Minibinder design against glutathione transferase

A phenylalanine one residue from the C-terminus marks this site on glutathione transferase, which also takes in a proline-rich loop and a cluster of polar residues. Every structure here was computed, and every effect on binding is a prediction rather than a measurement.

Target: MAGKPKLHYFNGRGRMESIRWLLAAAGVEFEEKFIETREDWDRIRKDGSLMYQQVPMVEIDGMKLVQTRAIINYIANKHNLYGKDMKERALIDMYVEGVADLNEMTIVFPVHPPGVKETKLSEIKDKAKNRYFPAFEKVLKSHGQDYLVGNKLSKADILLVELLYNVEELDPSAITSFPLLKALKNRISSLPTVKKFLQPGSPRKPYTDKKSVEEMKKTFA

Starting 66-residue binder: RNRMSPDEAEQLLVYLLIYLGSEGDTEEAEEIFEDFVDEIDDDDDDDDLEELIEEVRDYIEELKRR

Predicted structure:
């Protein structure tokens, strides 16, 4: 009945990475169709697949979904990673919005010219250590459970752990003073599905580097 | 004032186009683009770079009208 989800994006991490994390954590195999040339980009924008002329786009269950948050919400709901009732879903959404706000800064970081990168890095570090990570640490401390909401894995846990990895790439000491976040990261990373995703050869993308840029130039040449 | 080489400038413009093509915040992209223009080496006569700059400008304007 259902084929594998098919992910349409540039050959890089970007916004698709959260979708890769979520699918992988749910144990879902997926295909990727990389947009690698000007012709690829022009074709997908012209064929009516992109409602807002942007990617990510995911073909899933007979739909062509766009918008990262909408795609994440569909996948999380389908795979029981979205809470058991309205209260749990509200908390999960509240946490995911906070995660997304900080993660946005990590996505944009390589886009900045060199002259402002040091300031932007300081902003990421400050917001992580003084606003977001203390808030999530407090949530975990408040109930003493293994997960953010309902003592059960949800998209909030998966996306928070992705954020922790992303921030740690920029600041290796980012979570040293947050023992409950470290425990959550280790717990989620040890899940068989996530453990497989973290190993070499998985669909997980590296941080954007010079080699990735050389390949991406072809898309706009 | 520090200047970017043509290769560095192309790399950042490609990043900016990818950001714009992947749910980028158009107002933030415009600010980044303005900062970028301030750092370009004005002494270079690089037609490929100028075309890419105009492509970014046009794409930002297109997205602002959504």
């Amino acid at each position: 009945m259902a084929g594998k989800p098919k992910l349409h994006y540039f050959n890089g991490r970007g916004r698709m990475e959260s979708i890769r994390w979520l699918l992988a954590a749910a144990g879902v195999e997926f295909e990727e169709k990389f947009i690698e040339t000007r012709e690829d980009w022009d074709r997908i924008r012209k064929d009516g697949s992109l409602m807002y002329q942007q990617v990510p786009m995911v073909e899933i269950d007979g739909m062509k979904l766009v918008q990262t948050r909408a795609i994440i919400n569909y996948i999380a709901n389908k795979h029981n990673l979205y809470g058991k009732d309205m209260k749990e879903r509200a908390l999960i959404d509240m946490y995911v919005e906070g995660v997304a706000d900080l993660n946005e800064m990590t996505i944009v970081f390589p886009v900045h010219p060199p002259g402002v990168k040091e300031t932007k890095l300081s902003e990421i570090k400050d917001k992580a250590k003084n606003r977001y990570f203390p808030a999530f640490e407090k949530v975990l401390k408040s109930h003493g459970q293994d997960y953010l909401v309902g003592n059960k894995l949800s998209k909030a846990d998966i996306l928070l752990v992705e954020l922790l990895y992303n921030v740690e790439e920029l600041d290796p000491s980012a979570i040293t003073s947050f023992p409950l976040l470290k425990a959550l990261k280790n717990r989620i990373s040890s899940l068989p599905t996530v453990k497989k995703f973290l190993q070499p050869g998985s669909p997980r993308k590296p941080y954007t580097d010079k080699k990735s840029v050389e390949e991406m130039k072809k898309t706009f040449a | 004032r520090n200047r970017m080489s043509p290769d560095e400038a192309e790399q950042l413009l490609v990043y900016l186009l990818i950001y714009l093509g992947s749910e980028g915040d158009t107002e933030e992209a415009e600010e980044i683009f303005e900062d970028f223009v301030d750092e370009i080496d004005d002494d270079d006569d690089d037609d490929d770079l100028e075309e890419l700059i105009e492509e970014v400008r046009d794409y930002i304007e297109e997205l602002k009208r959504r």

The binder's first helix lay across the site, and its second met the proline-rich loop. Each step mutated the reference, meaning the best design up to that point.

According to the structural model, Leu20→Asn decreased binding. Leu20, near the end of the first helix, had made a backbone hydrogen bond to the target's Gln54, while the mutant could not be placed with confidence. Asparagine favors helices less than leucine does and may have unsettled this turn.

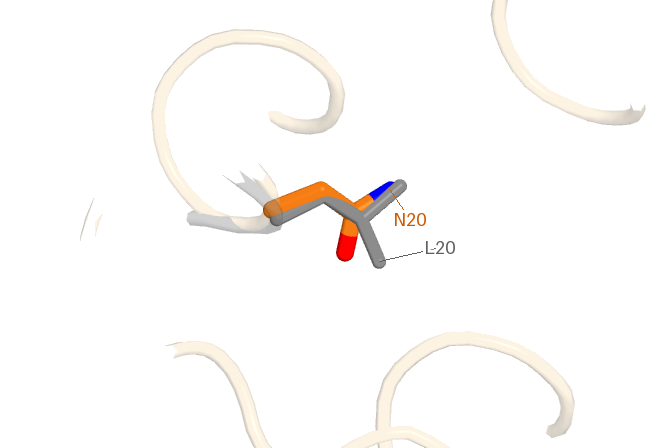
Leu20→Asn, with the old side chain gray and the new one orange; target residues, blue in these close-ups, are too distant to appear here. Throughout, dashed lines are the polar contacts of just the one model drawn; some don't hold up in repeat predictions, and the text doesn't count them.

Gly21→Ile left predicted binding about the same. The backbone hydrogen bond to the target's Val55 survived, and the new side chain reached its Phe10, Trp41 and Phe220. There was evidently room, but the extra packing brought no clear benefit.

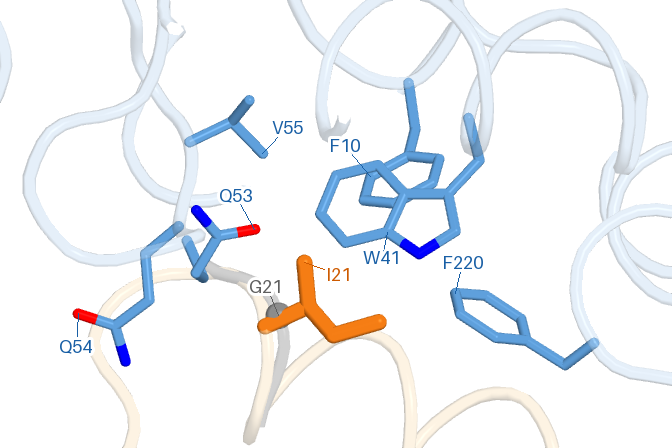
Gly21→Ile with the target's Phe10, Trp41, Val55 and Phe220.

The modelled interface after Tyr59→Ala was plausibly more stable. This third-helix tyrosine had only grazed the target's Trp41, Arg45 and Gln53, and alanine made no lasting contact, so the contacts did not explain the gain. The mutant became the reference.

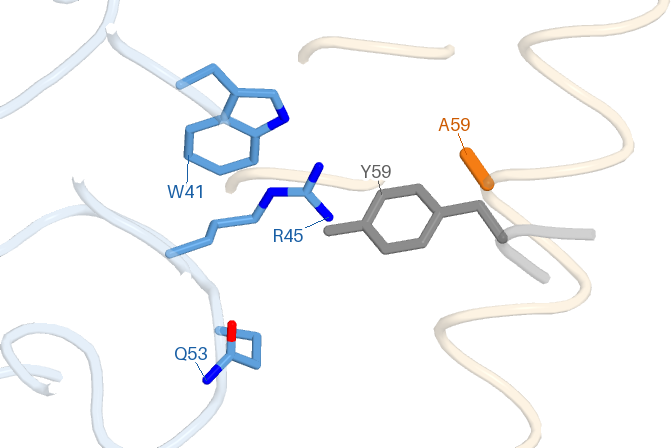
Tyr59→Ala with the target's Trp41, Arg45 and Gln53.

In the model, Tyr15→Leu/Gly21→Ala greatly increased binding, and both mutations were carried forward. In mid-helix, Leu15 retained the tyrosine's contacts with the target's Val111, Thr208 and Val213, though not Pro110. Ala21 kept the backbone bond to Val55 and added packing against the target's Phe10 and Trp41. Leucine may have fitted the largely nonpolar surface better, and alanine may have steadied the helix, but their shares could not be separated.

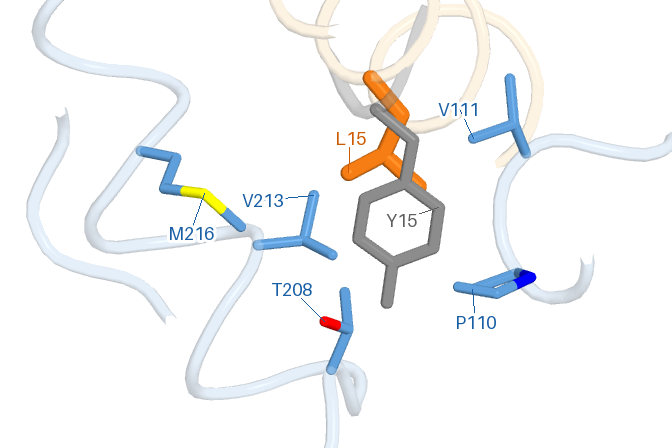
Tyr15→Leu with the target's Pro110, Val111, Thr208 and Val213.

Ala21→Ser made little difference to predicted binding, and alanine stayed. Serine met the same target rings, Phe10 and Trp41, and kept the bond to Val55, suggesting that a small side chain sufficed even with a hydroxyl.

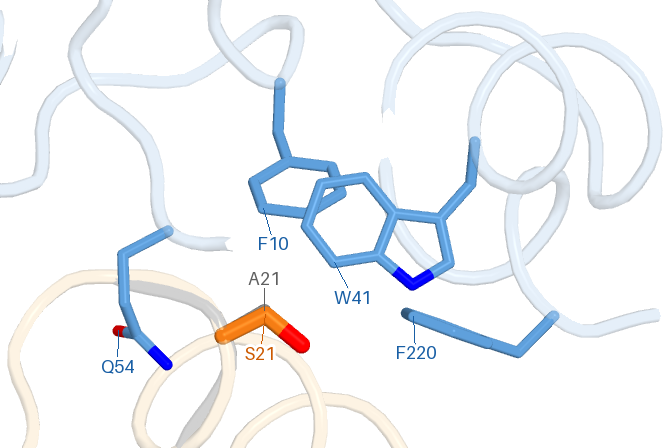
Ala21→Ser with the target's Phe10, Trp41, Gln54 and Phe220.

After Tyr19→Ile, the computed interface was plausibly less stable. This first-helix position shifted its packing from the target's Val108 to Val111, and the binder's Glu23 lost its backbone bond to the target's Arg15. Isoleucine also lacks the hydroxyl that had bonded to the target's Glu104 in the starting design, so reach and polarity may both have mattered.

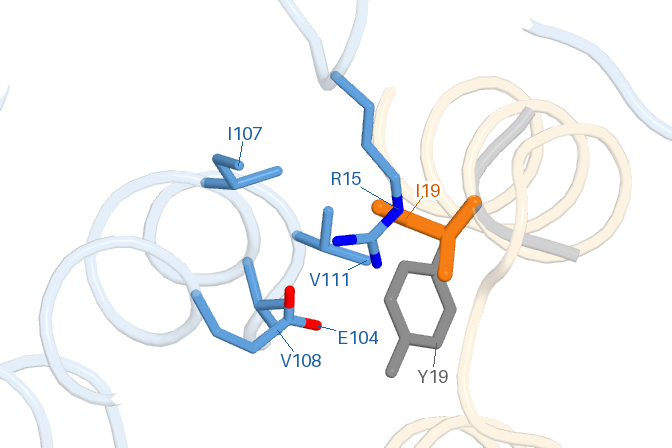
Tyr19→Ile with the target's Arg15, Glu104, Val108 and Val111.

The model indicated that Met4→Trp decreased binding. From the binder's N-terminal loop, tryptophan touched the target's Pro113 as well as the Pro114 that methionine had met. However, the binder's Asp35 and Glu39 lost Pro113, and its Ile32 lost the target's Val111, as though the large ring had displaced the second helix.

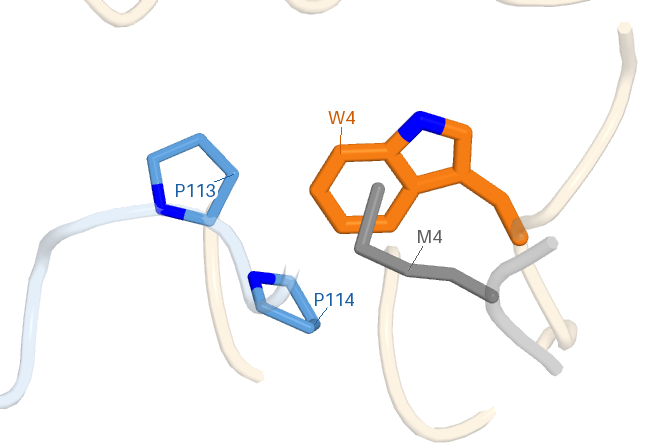
Met4→Trp with the target's Pro113 and Pro114.

Leu17→Phe/Ser22→Pro hurt predicted binding severely, leaving no reliable pose. Leu17 had rested against the target's Phe220. Ser22, just past the first helix, had packed against the target's Tyr9 and Val55 and made a backbone bond to its Arg15. Proline could have distorted this loop, or phenylalanine could have crowded Phe220; neither was tried alone.

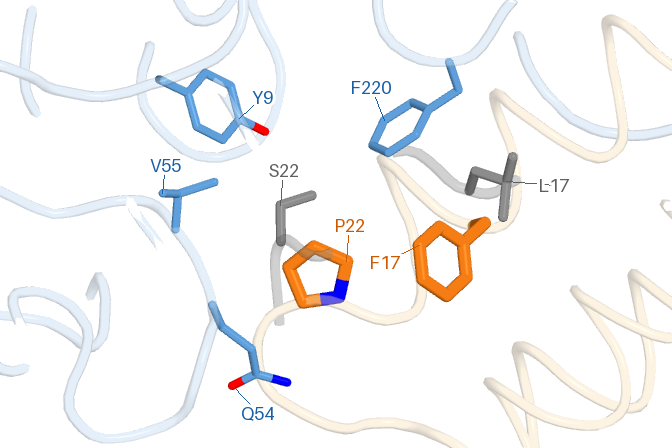
Leu17→Phe/Ser22→Pro with the target's Tyr9, Gln54, Val55 and Phe220.

With Val14→Trp, the modelled interface was plausibly less stable. Valine had packed against the target's Lys217, whereas tryptophan found no steady partner, and the binder's Leu17 lost the target's Phe220. The ring was probably too large to sit between the first helix and the target's C-terminal helix.

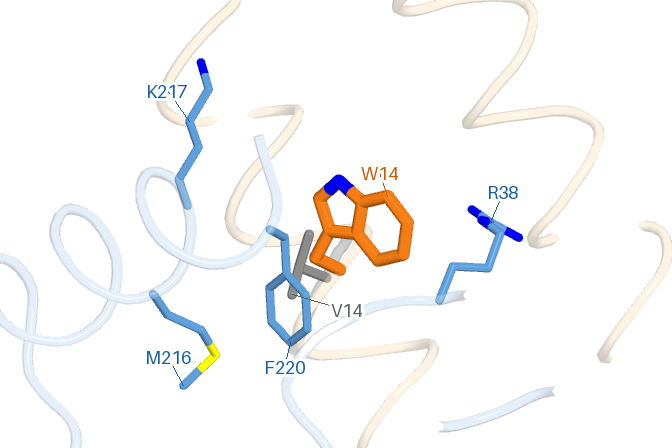
Val14→Trp with the target's Arg38, Met216, Lys217 and Phe220.

According to the model, Leu20→Asp sharply decreased binding. The backbone bond to the target's Gln54 remained, but the binder's Glu23 lost its backbone bond to the target's Arg15, and the binder's Glu28 came near the like-charged target residue Glu104. With asparagine also unfavorable, leucine probably served to support the binder's own shape here.

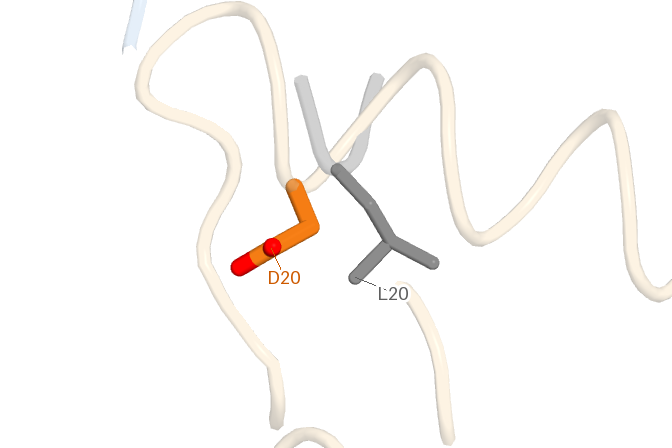
Leu20→Asp, with no target residue near enough to be drawn.

Gln11→Glu hardly changed predicted binding and was not kept. Both side chains packed from the first helix against the target's Val213, and the added charge formed no salt bridge.

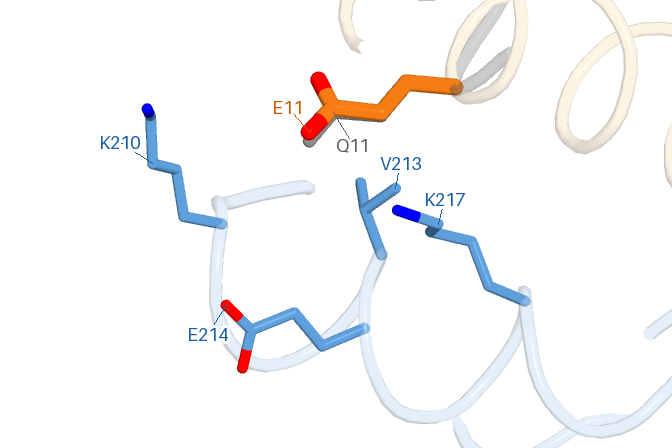
Gln11→Glu with the target's Lys210, Val213, Glu214 and Lys217.

The computed interface after Ala21→Ile/Glu39→Ser was plausibly less stable. Ile21 again reached the target's Phe220, while the binder's Ser22 traded packing on the target's Val55 for a hydrogen bond to its Tyr9. On the second helix, Glu39 had packed against the target's Pro113 and Pro114 and bonded to the backbone of Gly115; the shorter serine only brushed Pro113. Either mutation could have been responsible.

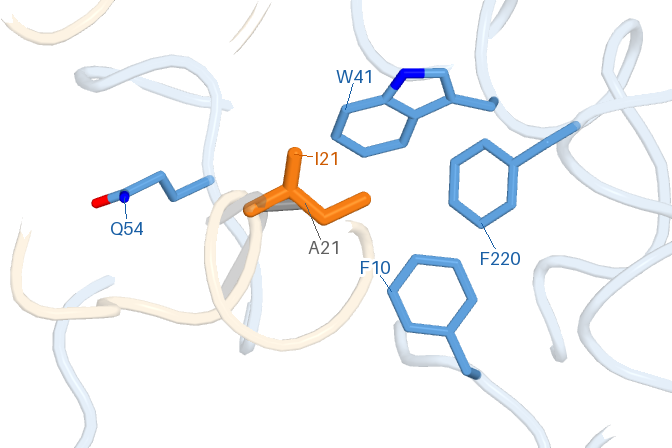
Ala21→Ile with the target's Phe10, Trp41, Gln54 and Phe220.

The model showed Glu8→Ala/Ala21→Ile decreasing binding. Glu8, early in the first helix, had only skimmed the target's Pro114, and alanine held no contact. Ile21 again added the target's Phe220, with the same rearrangement of the binder's Ser22. The recurrence suggested that isoleucine, though comparable to glycine earlier, suited this position less than alanine, but neither pair isolated it.

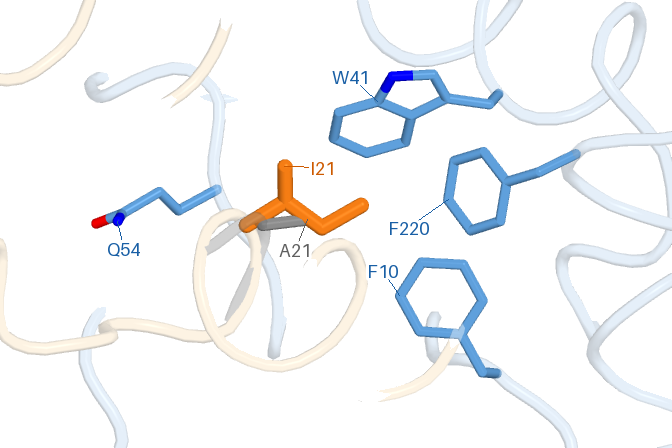
Ala21→Ile with Phe10, Trp41, Gln54 and Phe220 of the target.

Met4→Leu/Ile32→His hurt predicted binding. Leu4 kept methionine's contact with the target's Pro114. On the second helix, His32 gained a hydrogen bond to the target's His112 but gave up isoleucine's packing on Val111. The binder's Leu16 also lost Val111, and its Asp35 and Glu39 lost the target's Pro113. The polar bond may have been a poor trade for nonpolar packing, although Leu4 could have contributed.

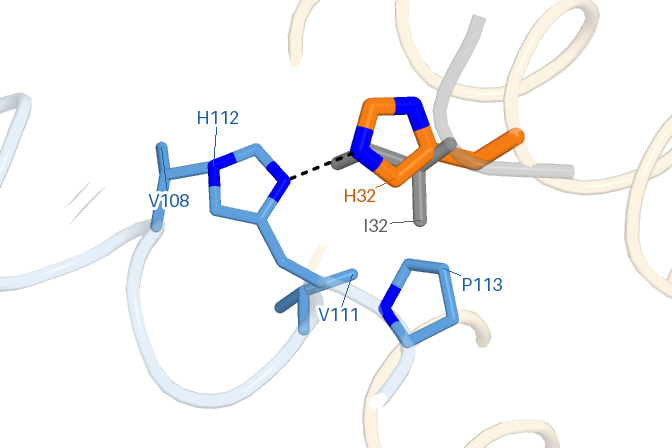
Ile32→His with the target's Val108, Val111, His112 and Pro113.

Following Met4→Phe, the modelled interface was plausibly less stable. Phenylalanine still touched the target's Pro114, but the binder's Glu39 no longer did. As with tryptophan, a rigid ring seemed to share the proline-rich loop with the second helix less easily than flexible methionine.

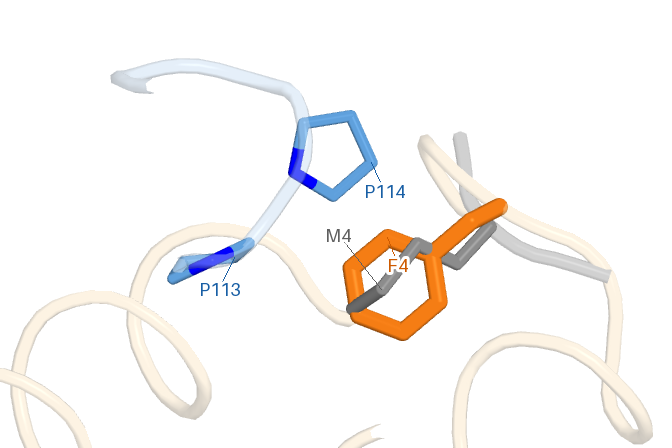
Met4→Phe with the target's Pro113 and Pro114.

According to the structural model, Phe36→Ile increased binding, and it joined the reference. Phenylalanine on the second helix had made only glancing contact with the target's Pro113. Isoleucine packed against it, and the binder's Met4 now did too, suggesting that the smaller side chain allowed a closer fit around the proline.

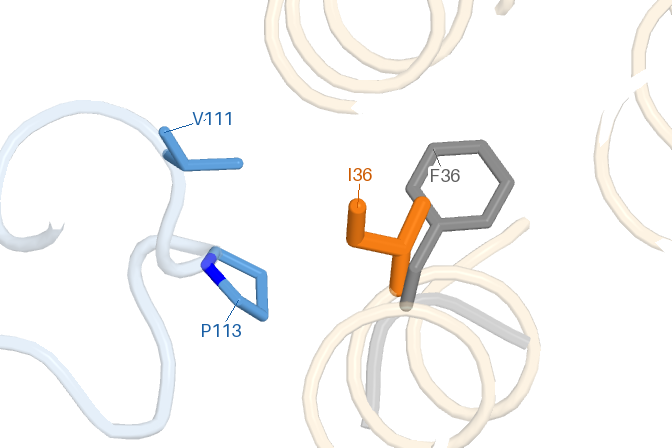
Phe36→Ile with the target's Val111 and Pro113.

Gln11→Tyr had little effect on predicted binding and was set aside. Tyrosine kept the contact with the target's Val213 and added its Lys210. Together with the glutamate result, this pointed to a permissive position at the edge of the interface.

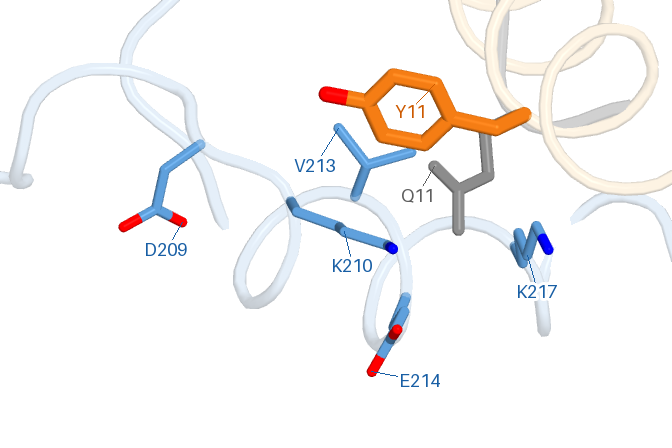
Gln11→Tyr with the target's Lys210, Val213, Glu214 and Lys217.

The computed interface after Leu12→Tyr/Ile18→Met was plausibly as stable as before, so the reference stood. Along the first helix, Tyr12 added the target's His112 and Pro114 to leucine's contacts with Val111 and Pro113, while Met18 matched isoleucine against the target's Phe10, Met216 and Phe220. The binder's Leu15 lost a contact with the target's Pro110. Both mutations appeared tolerated, though opposing effects could have cancelled.

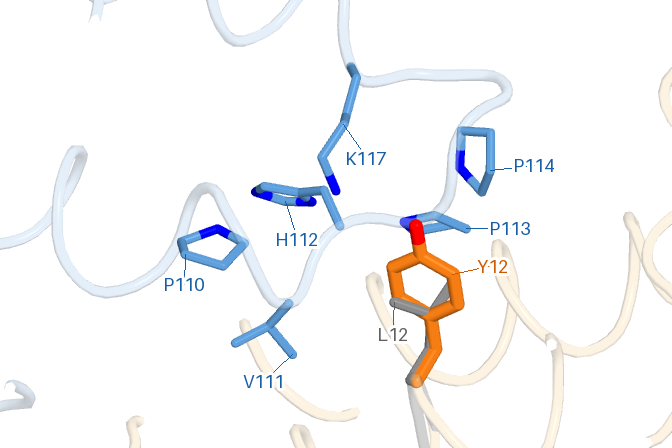
Leu12→Tyr with the target's Val111, His112, Pro113 and Pro114.

The best design carried Tyr15→Leu/Gly21→Ala/Phe36→Ile/Tyr59→Ala. Its interface was modelled with confidence, and its predicted binding was far better than that of the start.

Final binder: RNRMSPDEAEQLLVLLLIYLASEGDTEEAEEIFEDIVDEIDDDDDDDDLEELIEEVRDAIEELKRR

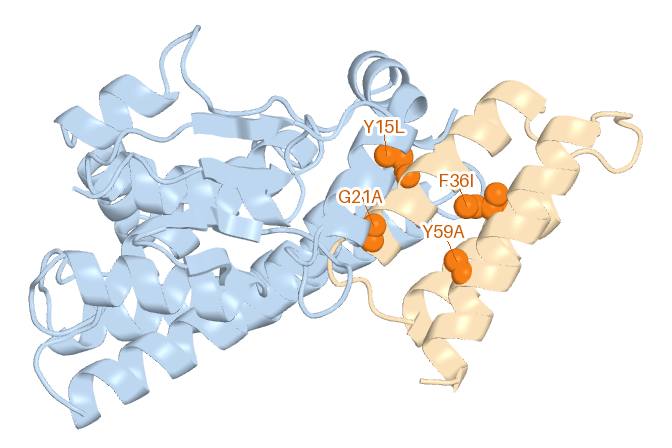
The final complex, with the target pale blue, the binder pale orange and the side chains that differ from the start as orange spheres.

Overall, the predictions favored a first helix with modestly sized nonpolar side chains: Leu12 and Leu15 against the target's Val111, Val14 against its Lys217, and Leu17 and Ile18 against its Phe220. At the end of that helix they favored Tyr19 near the target's Val108 and Glu104, leucine at 20, and alanine or serine at 21. Binder residues 20 to 23 supplied hydrogen bonds to the target's Gln54, Val55, Arg15 and Thr68.

Against the target's Val111 to Gly115 stretch, the preferred binder combination was flexible Met4, aliphatic Ile32 and Ile36, and the long side chain of Glu39. Alanine was favored over tyrosine at binder position 59, while position 11 accepted neutral, acidic and aromatic residues.

The predictions argued against aromatic rings at binder position 4, tryptophan at 14, isoleucine at 19, and asparagine or aspartate at 20. Phenylalanine at 17, proline at 22, histidine at 32, serine at 39 and isoleucine in place of Ala21 were also suspect, though only from paired mutations. Added bulk often made new contacts without improving predicted binding, whereas every step that was kept replaced a large aromatic side chain with a smaller aliphatic one.